Scientist: The target is a DUF6673 domain-containing protein, or possibly one domain of it: MNIFDKEFAFSSLNANDIERLEQAKAKLEKAEEAERQRAQQTPNMSYAEGIRGQCRIVEAFVDDVLGEGSAAALGLDGNDLGKALTVMTELTRAANQEKQKFDPSLLAPQLNREQRRKAKRRRHHG

The starting nanobody, numbered sequentially along its chain, is: QVQLVESGGGSVQAGGSLRLSCAASGSNFKIIISGWYRQAPGKQRELVAAILSYGVTDYADFVKGRFTISRDNAKNTVYLQMNSLKPEDTAVYYCKALVLSLGEGASPSDYWGQGTQVTVSS

In silico complex, binder last:
Amino acid sequence: MNIFDKEFAFSSLNANDIERLEQAKAKLEKAEEAERQRAQQTPNMSYAEGIRGQCRIVEAFVDDVLGEGSAAALGLDGNDLGKALTVMTELTRAANQEKQKFDPSLLAPQLNREQRRKAKRRRHHG
Amino acid sequence: QVQLVESGGGSVQAGGSLRLSCAASGSNFKIIISGWYRQAPGKQRELVAAILSYGVTDYADFVKGRFTISRDNAKNTVYLQMNSLKPEDTAVYYCKALVLSLGEGASPSDYWGQGTQVTVSS
């Protein structure tokens, strides 16, 4: 997978990589809940510290999916939520484009010529 | 993708109160930041208050403790409680959300409501 001209060992057609993505999504939700509880227990938390907390959550998701140190390699420094969300979006978009390329309807089982034409002509893109 | 609908605007006498609501609807989305902005005639739109998904808030200086932003995660709704209203608070109030999709879809972006009028009489 290529993101901003850097290569990462992730494929949406690799079962281990997809499992890692699903685990990262679950971990993201738990991290958001934990940060909500931390904010409730920190009545004088600044908005800037809140932004940093969200950056930590998004950057950890990037590292969980793409490998440790990936967020830093993509230029994330824990202070820029806009950039962190942009990286997360590019990751999601690249994974979806890879998945669309290998849509199972385009790889349908060997059909006779007539059935293959009918099955194939309706699918598409995204 | 995501639609924001404001409600709760109207006319009130100075010193009165109003509660604005902004309901978000759509599928497969997560709101990262919600906020309220206002625009008086002939003026630029300005931030009133913002709230992160986990409850940390920011307020414009002119609020001076009179307004409170809050959210109800179960309803995907953000609120602005406006107390001690002044004629200077007269404006169209807009809800804004910074939204992230974790499925297929567009880049994260800001979504805006249509606005709700708040009018404060002397």

Every structure and binding effect here is computed rather than measured.

What does L102F, in the nanobody's CDR3, do?

Colleague: The variant is predicted to bind more tightly. The starting nanobody has no reliable placement on the target, whereas F102 rests against target K25 and F61. The ring may supply a broader nonpolar surface, though there are no earlier contacts to compare. This becomes the working design.

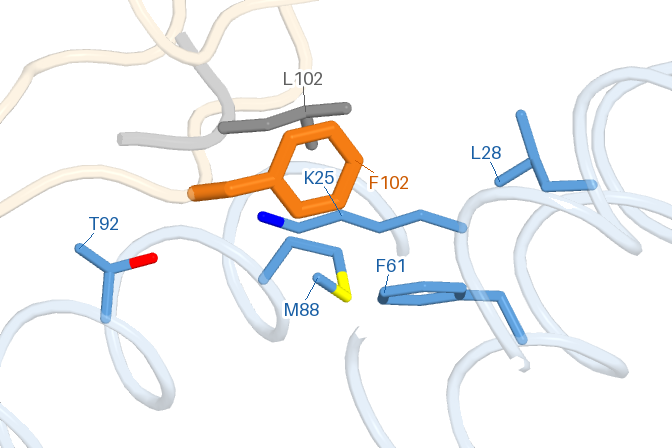
L102F near target K25, F61 and M88, with the old side chain gray, the new one orange and target residues blue. Throughout, dashed lines are the polar contacts of just the one model drawn; the discussion ignores those that don't recur across predictions.

Scientist: What about L52Y, in CDR2?

Colleague: That is predicted to destabilize the complex greatly, so L52 stays. The leucine sits against Y47, G50 and I51 on a target helix, and with tyrosine the nanobody has no dependable placement. Target G50 lacks a side chain, which may allow a close fit that a bulky ring disrupts.

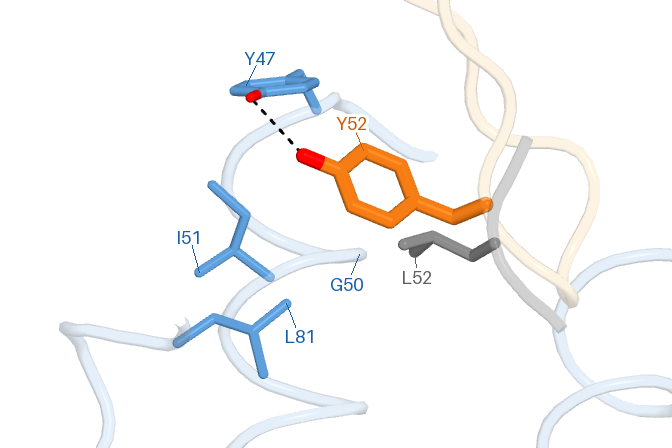
L52Y beside target Y47, G50 and I51.

Scientist: How does L98F in CDR3 fare?

Colleague: Predicted binding is essentially unchanged. L98 only grazes target L85, while phenylalanine lies firmly against it. Elsewhere, binder K30 gains a salt bridge to target E29, binder F102 meets target M88, and the backbone of binder G103 hydrogen-bonds to target N96. These additions bring no clear benefit, for reasons the contacts leave open, and the swap is dropped.

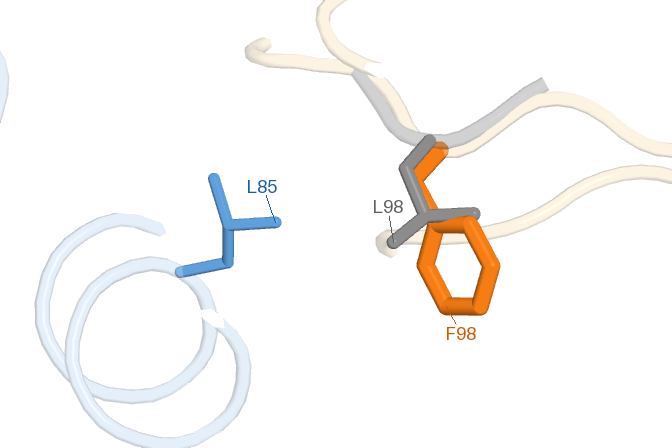
L98F next to target L85.

Scientist: And Y54D/S107Y, in CDR2 and CDR3?

Colleague: The pair is expected to hurt binding and is not kept. Binder Y54 lies against target E35, R36, G50 and Q54, hydrogen-bonding to the backbone of the last two. Aspartate meets target E35 and A39 but loses those bonds and puts a negative charge near E35. Binder K30 also loses a salt bridge to target E32, while Y107 contacts target T89 more fully than serine does. Repulsion is a plausible cause, but neither swap is isolated.

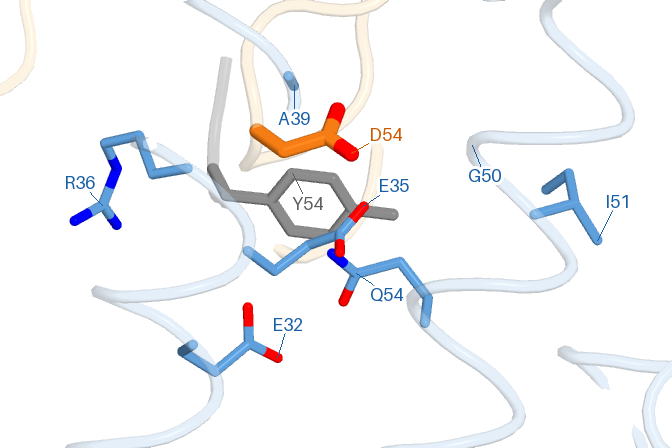
Y54D among target E35, R36, A39 and Q54.

Scientist: What happens with Y54M/V56Y, both in CDR2?

Colleague: This variant is predicted to bind more weakly, and its position on the target is uncertain. Methionine lacks the hydrogen-bonding hydroxyl of Y54. V56 brushes target A39, M45, S46, Y47 and G50, where a tyrosine might be crowded. Either swap could be responsible, and both are left behind.

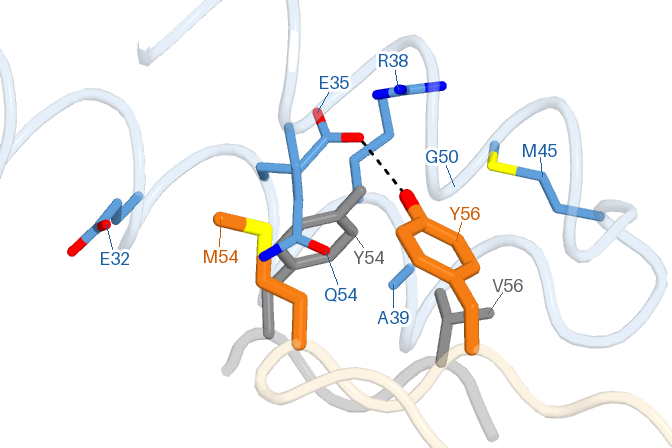
Y54M/V56Y with target E35, A39, M45, G50 and Q54.

Scientist: What does L52R do in CDR2?

Colleague: Much weaker binding is predicted, so leucine remains. No convincing complex emerges with arginine. Its long, charged side chain probably suits the largely nonpolar patch at target Y47, G50 and I51 poorly, since burying a charge without a partner is costly.

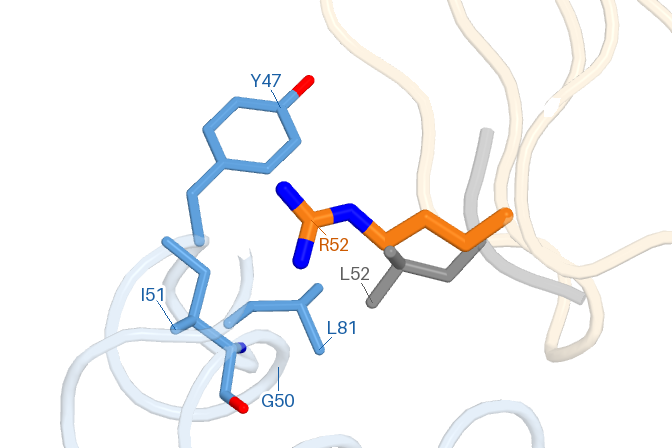
L52R near target Y47, G50 and I51.

Scientist: How about I33V/L98V, in CDR1 and CDR3?

Colleague: Together they make little difference to predicted binding. Shortening I33 reduces its contact with target L81 to a light touch, while V98 sits more snugly against target L85 than leucine does. The effects may cancel, or both may be small. The working design stays as it is.

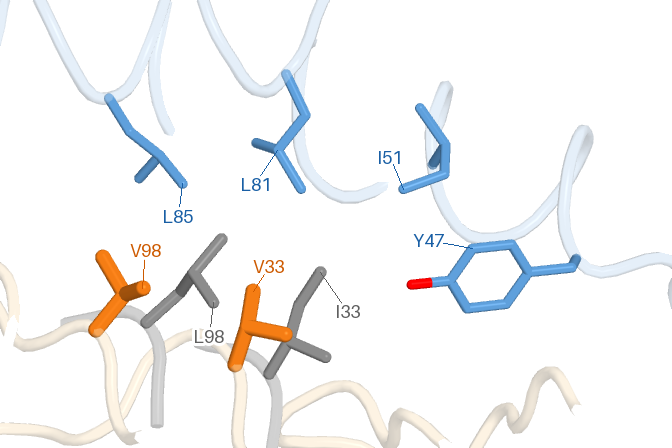
I33V/L98V with target L81 and L85.

Scientist: And L52D in CDR2?

Colleague: It is predicted to destabilize the complex and is set aside. The nanobody again cannot be placed reliably. Aspartate is short and charged, so it presumably cannot replace leucine's hydrophobic contact with target Y47, G50 and I51. Excess bulk therefore seems not to be the only hazard here.

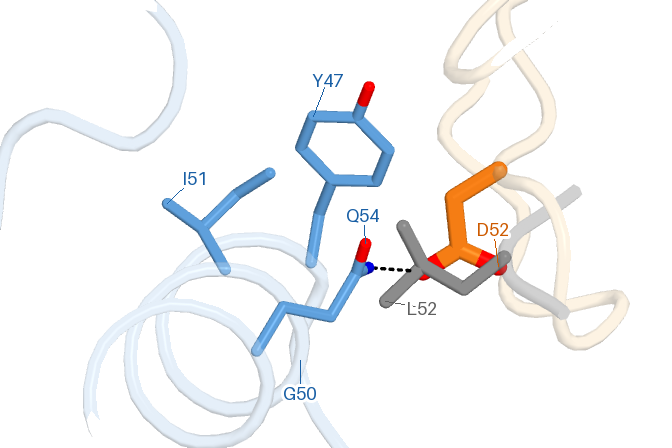
L52D beside target Y47, G50, I51 and Q54.

Scientist: What comes of I32Q, in CDR1?

Colleague: The variant is predicted to bind about as well as the working design. Glutamine preserves isoleucine's contact with target L85 and adds a hydrogen bond to target E32. Binder Y54, F102 and A106 gain contacts with target A39, L28 and R93, respectively, but Y54 loses its bond to the backbone of target Q54. This looks like an even trade, and I32 is retained.

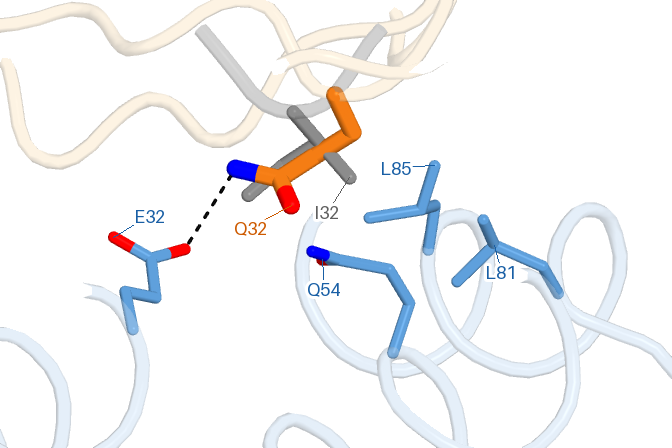
I32Q near target E32, Q54 and L85.

Scientist: What is the effect of S53G, in CDR2?

Colleague: It is expected to hurt binding. S53 hydrogen-bonds to target E32 and Q54, and with glycine the binding arrangement becomes uncertain. Glycine removes the hydroxyl and makes the backbone more flexible, either of which could unsettle the loop. Serine stays.

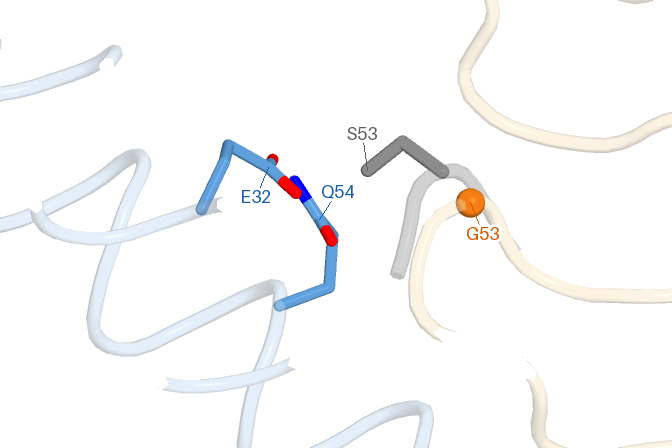
S53G with target E32 and Q54.

Scientist: And Y54R, in the same loop?

Colleague: That variant is predicted to bind far more weakly and is discarded. Tyrosine's contacts with target E35, R36, G50 and Q54 give way to a poorly defined complex. Arginine could in principle pair with target E35, but it may be repelled by neighboring R36 or fit badly against the helix backbone.

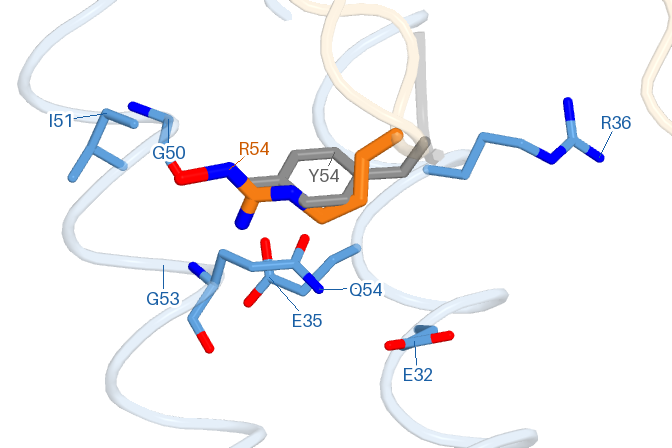
Y54R among target E35, R36, G50 and Q54.

Scientist: How does Y54N/G105D fare, in CDR2 and CDR3?

Colleague: The pair is predicted to stabilize the complex. N54 hydrogen-bonds to target E35, keeps the bond to the backbone of target G50, and lies against target E35, R36, A39 and Q54. Unlike aspartate, its neutral amide can donate a hydrogen bond to glutamate. Binder G105 skims target N96, while D105 has no lasting contact. That points toward asparagine, although the credit cannot be separated. Both swaps join the working design.

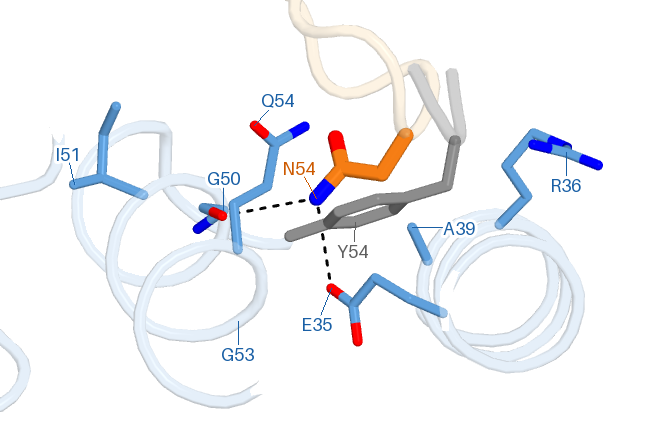
Y54N among target E35, R36, A39, G50 and Q54.

Scientist: What about L100V, in CDR3?

Colleague: Tighter binding is predicted, and the swap is carried forward. L100 makes only glancing contact with target L85, M88 and T89, whereas valine settles against L85. Its shorter, branched side chain may fit this helix face more neatly, so closer contact need not require a larger residue.

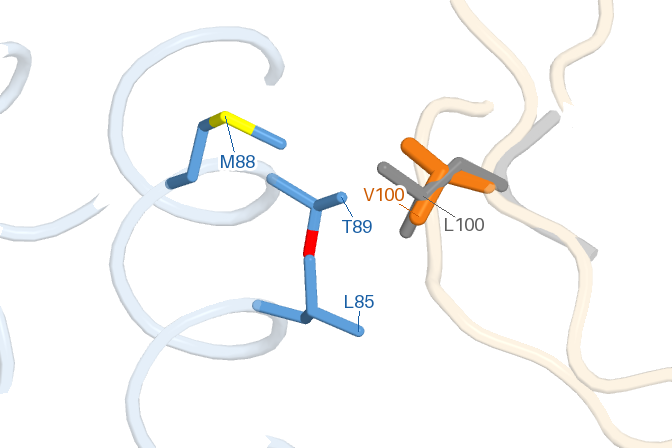
L100V beside target L85, M88 and T89.

Scientist: What happens with F102N/S107K, both in CDR3?

Colleague: The pair is expected to be roughly neutral and is not adopted. In the current working design, F102 only brushes target M88, and asparagine finds no consistent partner. S107 lightly touches target T89 and R93, while lysine grazes just T89. Neither position appears to contribute much at this stage.

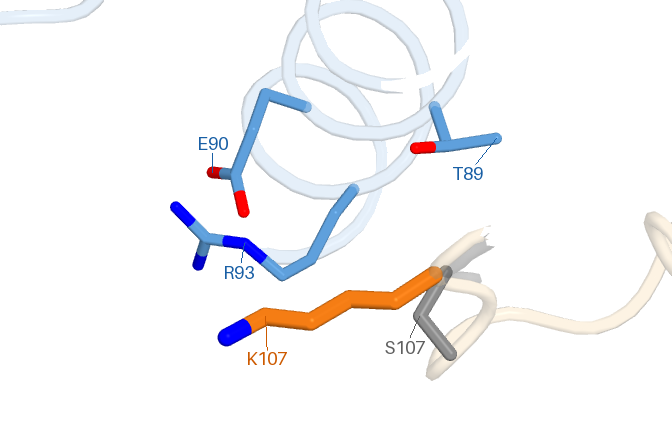
S107K near target T89, E90 and R93.

Scientist: And L52N/P108H, in CDR2 and CDR3?

Colleague: This variant is predicted to bind more weakly, so neither swap is kept. N52 contacts target Q54 in place of Y47, G50 and I51. Target Q54 also gains a hydrogen bond to the backbone of binder I32 and loses its packing with binder N54. P108 rests on target L85, T86 and T89, while histidine keeps the first two and hydrogen-bonds to the side chain and backbone of T86. Losing leucine's nonpolar contacts may outweigh the new bonds, consistent with the other swaps of L52, but histidine's own effect is unknown.

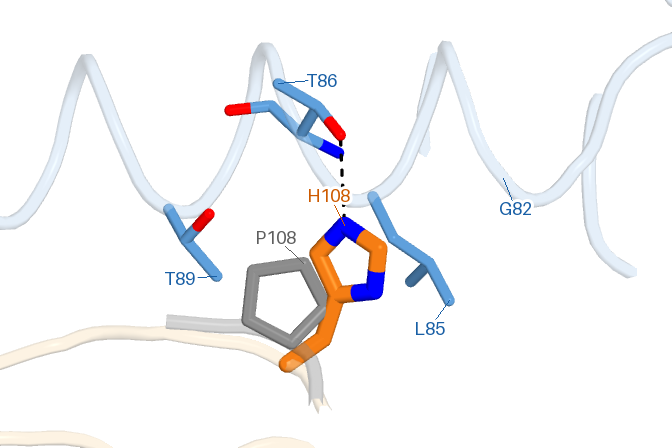
P108H with target L85, T86 and T89.

Scientist: What does V56Y/A106N do, in CDR2 and CDR3?

Colleague: It is predicted to destabilize the complex severely and is dropped. V56 now nestles against target M45, Y47 and G50, and the backbone of binder A106 hydrogen-bonds to target R93. The variant has no trustworthy placement. Both variants containing V56Y lose ground, which suggests limited room there, though each carries another swap.

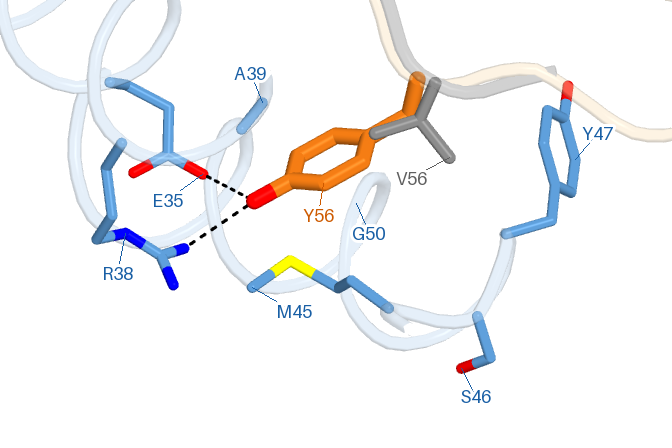
V56Y near target M45, Y47 and G50.

Scientist: How about I32Y/P108L, in CDR1 and CDR3?

Colleague: These swaps are expected to help binding, and both are kept. Binder Y32 retains isoleucine's contact with target L85 and reaches M88 as well. L108 holds on to target L85 and T86 but gives up proline's contact with T89. Wider nonpolar coverage by the ring or a less constrained CDR3 could explain the gain, and neither swap can be credited alone.

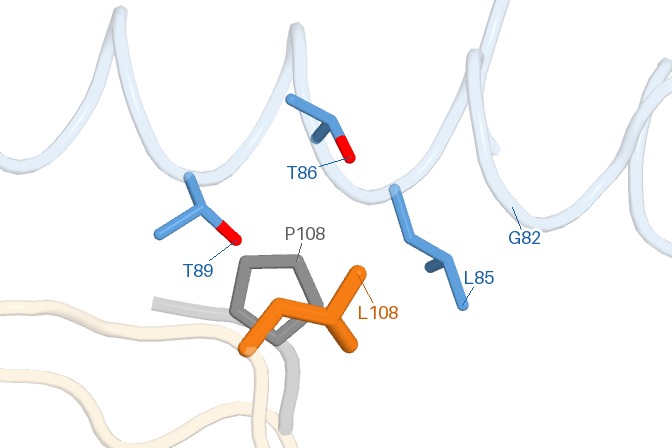
P108L beside target L85, T86 and T89.

Scientist: Which design comes out best overall?

Colleague: The one carrying I32Y/Y54N/L100V/L102F/G105D/P108L. It is predicted to bind far more tightly than the starting nanobody, with a confidently modelled interface.

Its sequence is: QVQLVESGGGSVQAGGSLRLSCAASGSNFKIYISGWYRQAPGKQRELVAAILSNGVTDYADFVKGRFTISRDNAKNTVYLQMNSLKPEDTAVYYCKALVVSFGEDASLSDYWGQGTQVTVSS

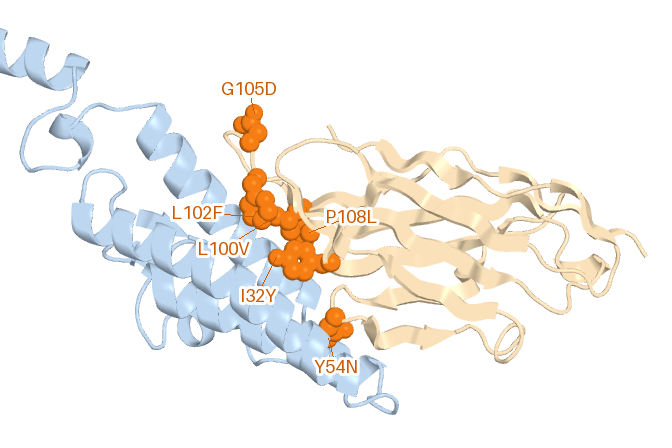
The whole final complex, with the target pale blue, the binder pale orange and side chains that differ from the start as orange spheres.

Scientist: So what does this target want from a binder?

Colleague: The predictions favor nonpolar contact in two mostly helical areas, with neutral hydrogen-bonding groups alongside. In one, binder L52 and V56 cover target M45, Y47, G50 and I51, and modest aliphatic side chains appear best, most clearly at position 52. Next to them, small polar residues are favored: binder S53 bonds to target Q54, and binder N54 to target E35 and the G50 backbone.

In the other, binder Y32, V100 and L108 gather around target L85, with binder I33 on target L81 and binder F102 on target M88. Hydrophobic surface seems to suit this area, with valine preferred over leucine at position 100. The backbone of binder G103 adds a bond to target N96, while binder E104 and A106 extend the contact to target Q100, T92 and R93.

The predictions argue against tyrosine or charge at binder position 52, glycine at 53 and arginine at 54. Paired swaps also cast doubt on asparagine at 52, aspartate or methionine at 54, and tyrosine at 56. They favor preserving the close fit of CDR2 over simply adding contacts.